The target is a winged helix-turn-helix domain-containing protein from Aphanizomenon flos-aquae WA102.

Target sequence, possibly a single domain of the protein: MSNSNPTQAQVILDHLLSGKPLTALDALNEYGCFRLAARVHELRRAGHDIQEVMVSSKAGKRHAQYFIRTFQLEAA

Starting nanobody (VHH), numbered sequentially along the chain: QVQLQESGGGLVAAGGSLRLSCAASGNIDNVYYMGWYRQAPGKERELVASILRGGRTNYADSVKGRFTISRDNAKNTVYLAMASLKPEDTAVYYCAAATSLTKATLRGRPSGINYWGQGTQVTVSS

Structure prediction before any mutation:
């Protein structure tokens, strides 16, 4: 449950929690977020294990794609 | 401060079903992870099932296909539907909540949990 008026960082975290990855362009288009890397830095400082992988655009330029990893649970 | 209250435990015959409930209250705005853990006598507390705020779930291999975790956001309540119960499922079941999604949290380790309920006993007779 969230309160009204979530911060931009909270919006980004909720996106990642849904299992969807996120790039800077996605964050701009979907949430009006111009500085995704800064929001991710804030979330990491709060303890959230946000991972990244470099991906290529159609023009061949590489950029970060952020995600929250799902771990397979090992048999006890 | 978050408070967690489990209910729904009890004695059931092997092959039976139970549904556990965990009601969360207090400062729950930053609870991003809830889950069910269990501890049998002489064993370490282990993750059974977890659910992220976004709805993604995770299950221990030993319960996949038999247990289902779900969430009622309106009631701030998480459920564990347990079917095809076995004597090996006998344990105290604990509700858990986390406010940071650390590596330990996402791996389901107890060290990644911020809040625990008091636990509810589940006993499966053969």
């Amino acid at each position: 449950m969230s309160n009204s008026n979530p911060t931009q960082a909270q919006v980004i975290l909720d996106h990642l929690l849904s299992g969807k990855p996120l790039t800077a362009l996605d964050a701009l288009n979907e949430y009006g977020c111009f500085r995704l890397a800064a929001r991710v830095h804030e979330l990491r400082r709060a303890g959230h294990d946000i991972q990244e992988v470099m991906v290529s655009s159609k023009a061949g330029k590489r950029h970060a794609q952020y995600f929250i990893r799902t771990f397979q649970l090992e048999a006890a | 401060q978050v408070q967690l209250q489990e209910s729904g435990g009890g004695l059931v015959a092997a092959g039976g079903s139970l549904r556990l409930s965990c009601a969360a209250s207090g400062n729950i705005d930053n609870v991003y992870y809830m889950g069910w853990y269990r501890q049998a006598p002489g064993k370490e507390r282990e993750l059974v099932a977890s659910i992220l705020r976004g709805g993604r779930t995770n299950y221990a291999d030993s319960v996949k296909g038999r247990f289902t975790i779900s969430r009622d956001n309106a009631k701030n309540t998480v459920y564990l539907a347990m079917a095809s119960l076995k004597p090996e499922d006998t344990a105290v079941y604990y509700c858990a909540a986390a406010t940071s999604l650390t590596k330990a949290t996402l791996r389901g380790r107890p060290s990644g949990i911020n809040y625990w309920g008091q636990g509810t006993q589940v006993t499966v007779s053969s």

All structures and effects described here come from a prediction model rather than measurement, and real binding may differ.

The first mutant carries R56G in CDR2. The binder's Arg56 rests against target Gly19 and hydrogen bonds to Thr70 and the backbone of Ile68. Predicted affinity decreases sharply, and the model cannot place the mutant reliably. Glycine has no side chain to reach these residues and also loosens the loop, either of which could explain the loss.

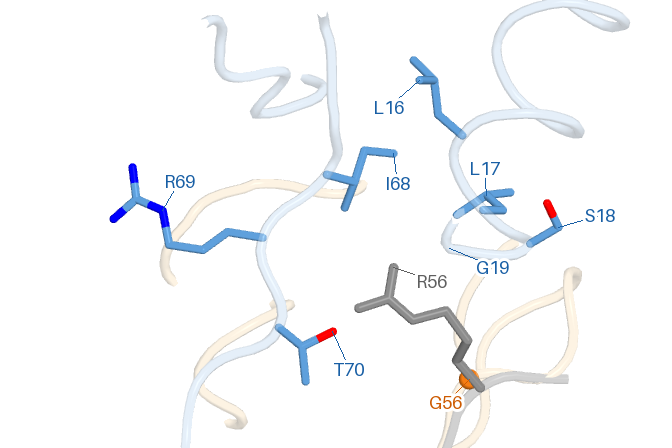
R56G, with the mutant overlaid on the earlier pose near target Gly19, Ile68 and Thr70; the old side chain is gray, the new one orange and the target's residues blue. These views use one predicted model apiece and draw its polar contacts as dashes; the description keeps to bonds found in a majority of the models.

T102S removes a methyl group from a CDR3 residue that only grazes target Gly47 and Asp49. The predicted effect is negative. Ser102 makes a backbone-to-backbone hydrogen bond with target Gly47, but the binder's Ser100 loses its hydrogen bond to the Ala46 backbone, and its Lys103 loses a salt bridge to Asp49. The loop seems to shift, giving up more than it gains.

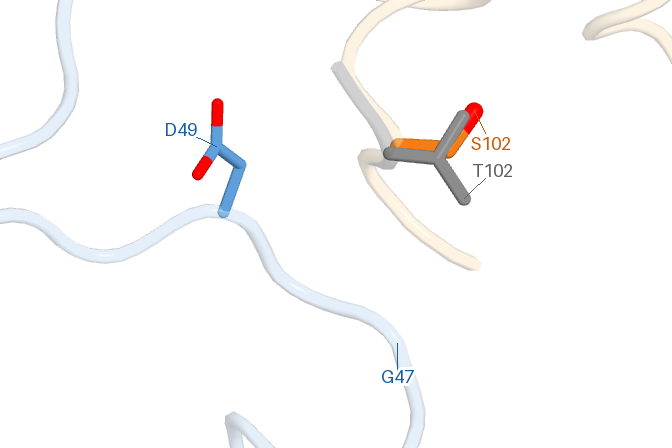
T102S beside target Gly47 and Asp49.

R53K changes the CDR2 arginine that lies against target Met1. Predicted binding is much weaker, with no dependable binding mode. Lysine keeps the charge, so positive charge alone appears insufficient here. The flat guanidinium group may offer a surface that lysine lacks.

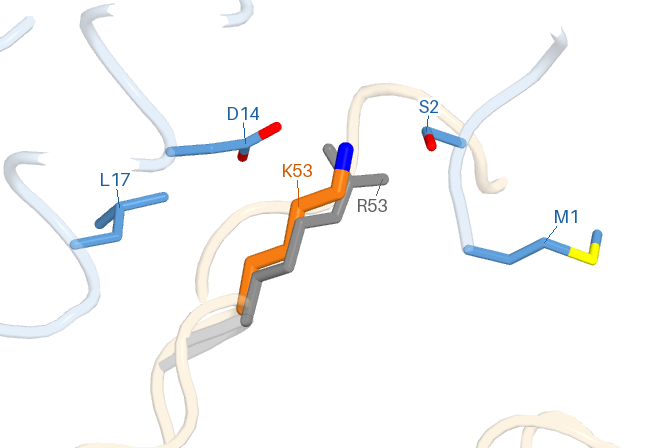
R53K, overlaid on the earlier pose, near target Met1, Ser2, Asp14 and Leu17.

The next mutant combines R53H, L101T, T102S and K103S. In the starting nanobody, Arg53 touches target Met1, and Leu101 contacts Leu17 while its backbone bonds to His48 and Asp49. Thr102 skims Gly47 and Asp49, and Lys103 pairs with Asp49 but sits near the like charge of target Arg69. This mutant scores above the start in the prediction and becomes the working design.

His53 now hydrogen bonds to target Asp14. Thr101 keeps the leucine's contacts and adds a side-chain hydrogen bond to His48, Ser102 bonds to the Gly47 backbone, and Ser103 gives up both the salt bridge and the likely repulsion. Elsewhere, the binder's Leu52 eases away from target Leu17, and its Arg56 and Ser100 lose their bonds to the Ile68 and Ala46 backbones. The new polar contacts may outweigh these losses, but no one substitution can take the credit. T102S was unfavorable alone, so it is either offset or accommodated by the others.

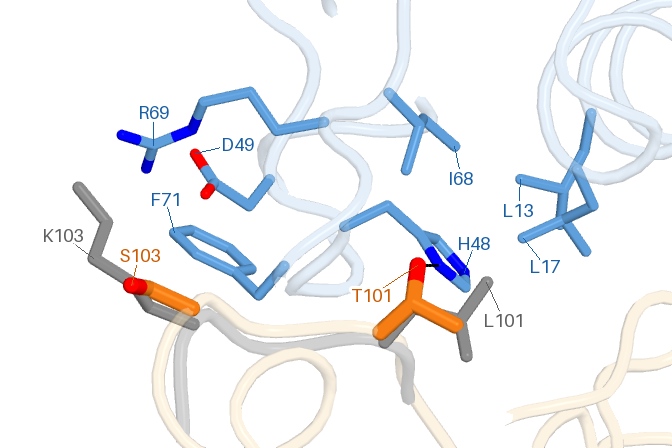
L101T and K103S among target Leu17, His48, Asp49, Arg69 and Phe71.

H53F, R56H, S100Y and S103Y put rings into CDR2 and CDR3. In the working design, His53 bonds to target Asp14, Arg56 runs along Ser18, Gly19 and Thr70, Ser100 sits against Gly47, and Ser103 lightly touches Asp49, Arg69 and Phe71. The predicted effect is strongly negative, and the docking becomes uncertain. Phenylalanine cannot hydrogen bond to Asp14, histidine has less reach than arginine, and the tyrosines may crowd the target. Their shares cannot be separated.

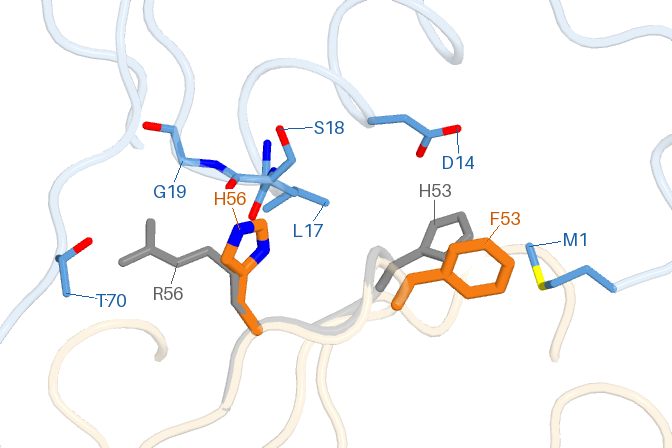
R56H and H53F, overlaid on the earlier pose, near target Asp14, Ser18, Gly19 and Thr70.

Y59H alters a CDR2 residue in marginal contact with target Leu73. Predicted affinity is essentially unchanged, and the working design keeps tyrosine. His59 makes the same faint contact, suggesting that either ring serves at this edge of the interface.

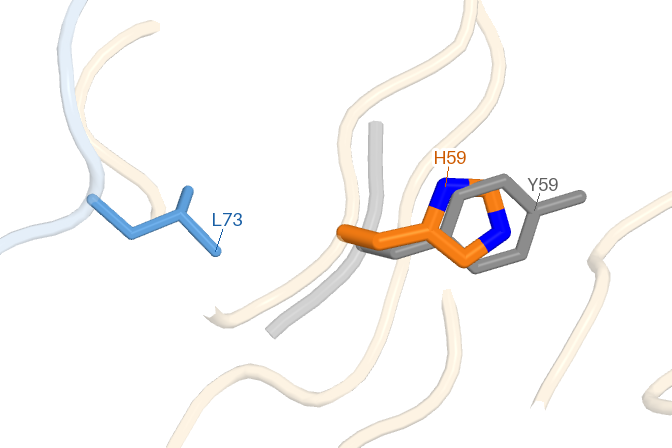
Y59H next to target Leu73.

R56G is now made in the working design, where Arg56 lies over target Ser18, Gly19 and Thr70 and hydrogen bonds to Thr70. The mutant is a poorer predicted binder and is set aside. A complex still forms in the model, but Gly56 holds no lasting contact with the target. In both backgrounds, this position seems to need a side chain that reaches the target's loops.

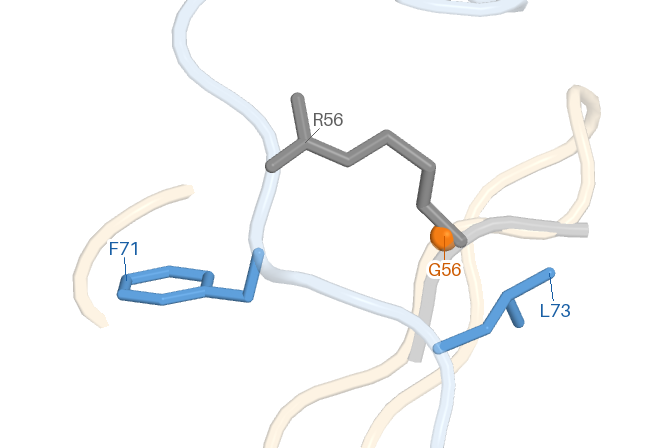
R56G, with the previous binder overlaid on the new pose and target Phe71 and Leu73 drawn.

D29Y and S100L come together. Asp29 in CDR1 just brushes target Ser2, while Ser100 in CDR3 lies against Gly47. Predicted affinity decreases steeply, leaving no trustworthy pose. A residue facing glycine sits close to the target's backbone, so leucine may be too large, as tyrosine may have been. D29Y could also be responsible.

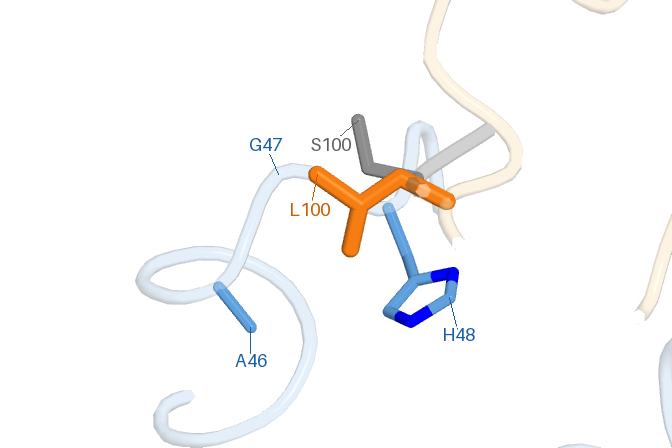
S100L near target Ala46, Gly47 and His48.

Another pair is Y59S and L106K. Tyr59 has only its faint contact with target Leu73, whereas Leu106 in CDR3 nestles against Ile68 and Phe71. The mutant scores far below the working design, and its predicted placement is unreliable. Lysine would put a charge on a hydrophobic patch beside target Arg69, a plausible cause, although losing the ring at binder position 59 may matter too.

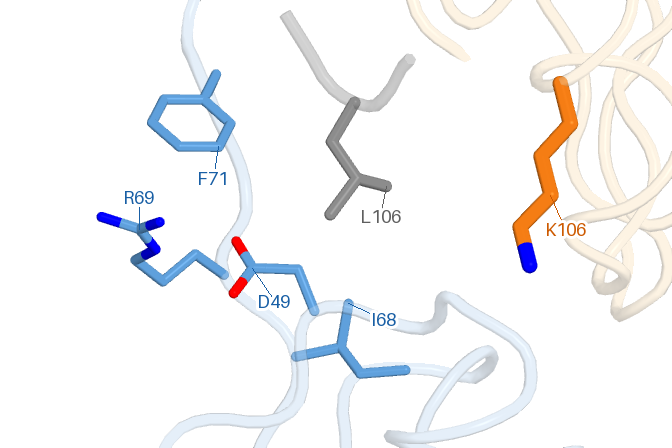
L106K, overlaid on the earlier pose, near target Asp49, Ile68, Arg69 and Phe71.

L52I, N58G, S100K and R107I are introduced as a set. The binder's Leu52 grazes target Leu17, Asn58 bonds to the Phe71 backbone and touches Leu73, Ser100 meets Gly47, and Arg107 leans on Phe71 near Arg69. Predicted binding is far weaker, and the model settles on no clear arrangement. Glycine removes the asparagine's hydrogen-bonding amide, and lysine again enlarges position 100, but any of the substitutions could contribute.

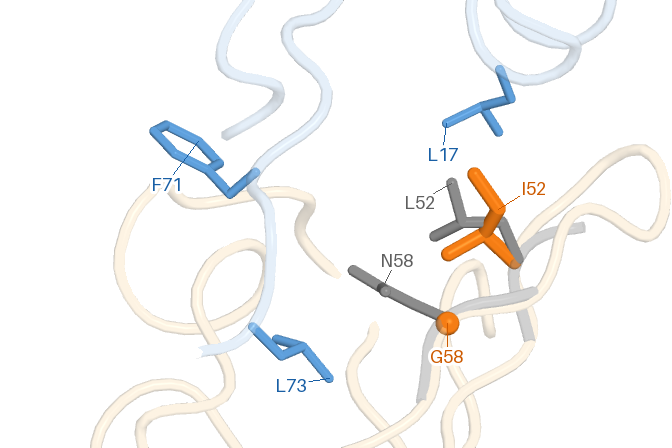
N58G and L52I, overlaid on the earlier pose, near target Leu17, Phe71 and Leu73.

The next mutant has Y33F and R56K. Tyr33 in CDR1 makes no persistent target contact, and Arg56 covers target Ser18, Gly19 and Thr70, with a hydrogen bond to Thr70. Predicted affinity increases, and both substitutions enter the working design. Lys56 stays against Ser18 and Gly19, and its backbone now bonds to that of target Leu17. The binder also gains contacts from Ile28 to target Met1 and from Leu52 to Leu17, plus a hydrogen bond from Asp61 to Gln72. The slimmer lysine may let CDR2 settle closer. Phe33 remains out of contact, so any part it plays is probably indirect.

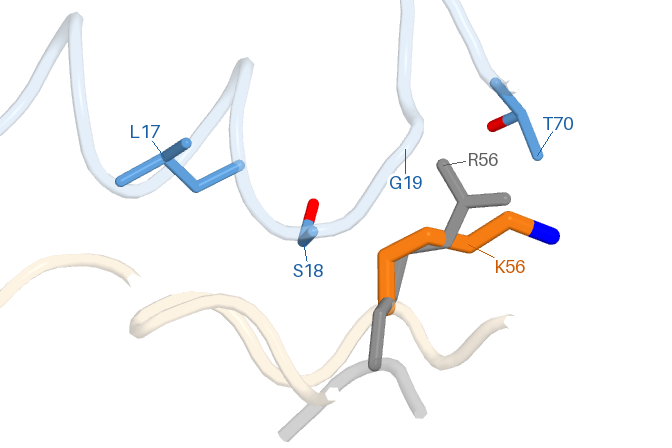
R56K against target Leu17, Ser18, Gly19 and Thr70.

Y32I is paired with T101L. Tyr32 in CDR1 lies against target Leu13, Leu17 and His48, and Thr101 touches Leu17 and bonds to His48 and Asp49. The result is a much poorer predicted binder whose position on the target is unresolved. Leu101 was compatible with a defined complex in the starting nanobody, which casts suspicion on losing the broad ring of Tyr32. Losing the threonine hydroxyl may also count.

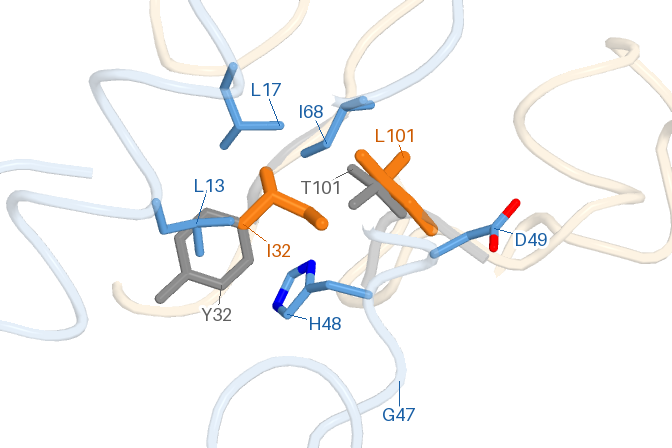
T101L and Y32I, overlaid on the earlier pose, near target Leu13, Leu17, His48 and Asp49.

T105V swaps a hydroxyl for a methyl group at a CDR3 position with no regular target contact. Predicted binding is stronger, and the valine is carried forward. Val105 does not engage the target either, though the binder's framework Glu46 now meets target Ala75. The local contacts do not explain the gain; an effect on the shape of CDR3 is possible.

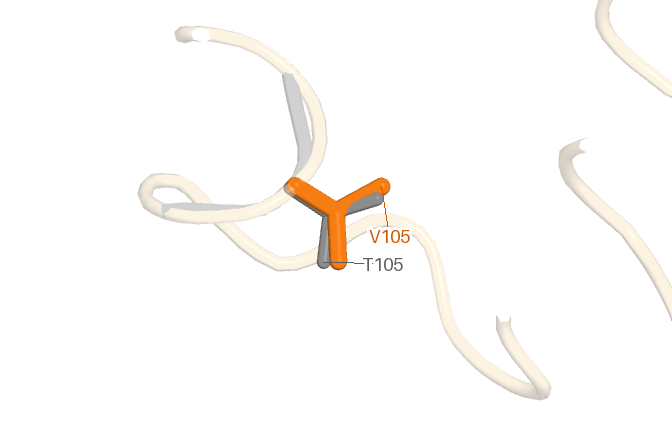
T105V, with no target residue close enough to be drawn.

Y59L and R107V follow. Tyr59 is at the fringe of target Leu73, and Arg107 rests on Phe71 close to the positive Arg69. The predicted effect is negative and large. Leu59 loses touch with the target, and Val107 contacts Gln72 instead of Phe71. The binder's Glu46 also loses target Ala75 and Ala76, and its Lys56 leaves Gly19. Arginine's contact with the Phe71 ring may be worth more than the nearby like charge costs, but Y59L is an alternative explanation.

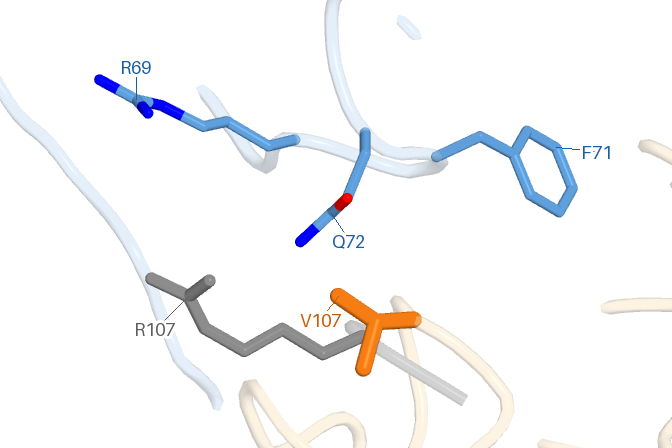
R107V near target Arg69, Phe71 and Gln72.

K56R changes the lysine that lies along target Ser18, Gly19 and Thr70 and bonds through its backbone to Leu17. Predicted affinity decreases greatly, so lysine stays. Arg56 touches Gly19 and hydrogen bonds to Thr70, but the Leu17 bond and the Ser18 contact disappear. The binder's Ile28, Glu46 and Asn58 also lose their contacts with target Met1, Ala75 and Thr70, respectively. This isolated substitution shows that the model prefers lysine in this background, perhaps because the bulkier arginine shifts the whole binder.

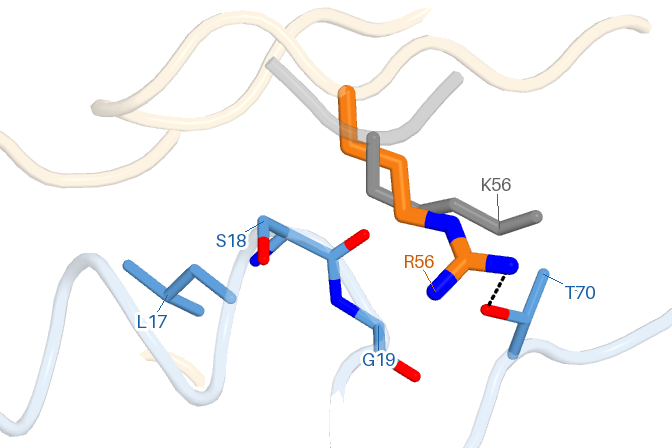
K56R beside target Leu17, Ser18, Gly19 and Thr70.

D29Y, T101R, S102A and S103T are made together. The binder's Asp29 skims target Ser2, Thr101 touches Leu17 and bonds to His48 and Asp49, Ser102 bonds to the Gly47 backbone, and Ser103 is loosely in touch with Asp49, Arg69 and Phe71. The mutant scores far below the working design in the prediction, without a credible docking. Arginine may be too long for the site that held threonine or leucine. D29Y also appeared in an earlier unfavorable mutant, and neither it nor the other substitutions can be singled out.

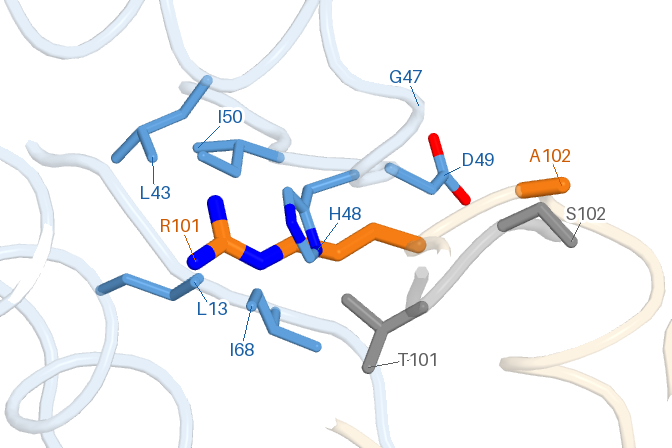
T101R and S102A, overlaid on the earlier pose, near target Leu13, Gly47, His48 and Asp49.

The best design carries Y33F, R53H, R56K, L101T, T102S, K103S and T105V. It is a far better predicted binder than the start, and its interface is modelled with confidence.

Final sequence: QVQLQESGGGLVAAGGSLRLSCAASGNIDNVYFMGWYRQAPGKERELVASILHGGKTNYADSVKGRFTISRDNAKNTVYLAMASLKPEDTAVYYCAAATSTSSAVLRGRPSGINYWGQGTQVTVSS

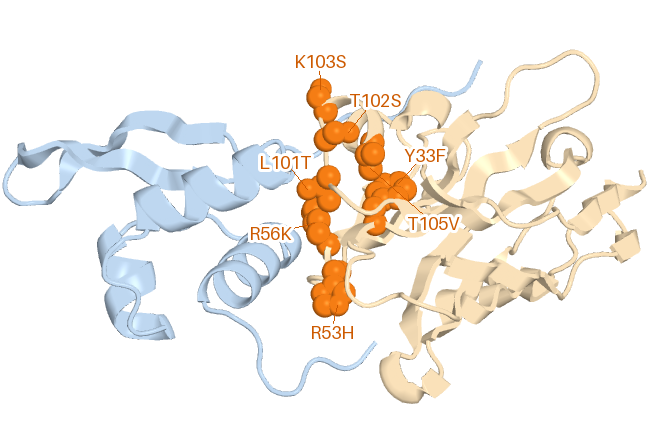
The whole final complex, with the target pale blue, the binder pale orange and the side chains that differ from the start as orange spheres.

Against this target, the predictions favor a binder that covers its hydrophobic patches and hydrogen bonds to its exposed backbone. Target Leu13, Leu17 and His48 take an aromatic ring from binder Tyr32, with Leu52 and Thr101 also meeting Leu17. Target Gly47 to Asp49 pairs with the CDR3 backbone, where the favored design has small polar residues at positions 100 to 103. Target Ile68 and Phe71 take the hydrophobic Leu106, and Arg107 also lies against Phe71. In CDR2, the predictions favor a hydrogen-bonding histidine at 53 for target Asp14, lysine at 56 along Leu17 to Gly19, and asparagine at 58 for the Phe71 backbone. Framework Glu46, Leu47 and Asp61 hold the target's C-terminal tail, and valine is preferred to threonine at binder position 105, outside the interface.

The clearest things to avoid, according to the predictions, are glycine at binder position 56, arginine there in the improved design, and lysine at 53. Bulky residues at 100, a charge at 101 or 106, and the loss of Tyr32, Asn58 or Arg107 also look unfavorable, though these were tested only alongside other substitutions.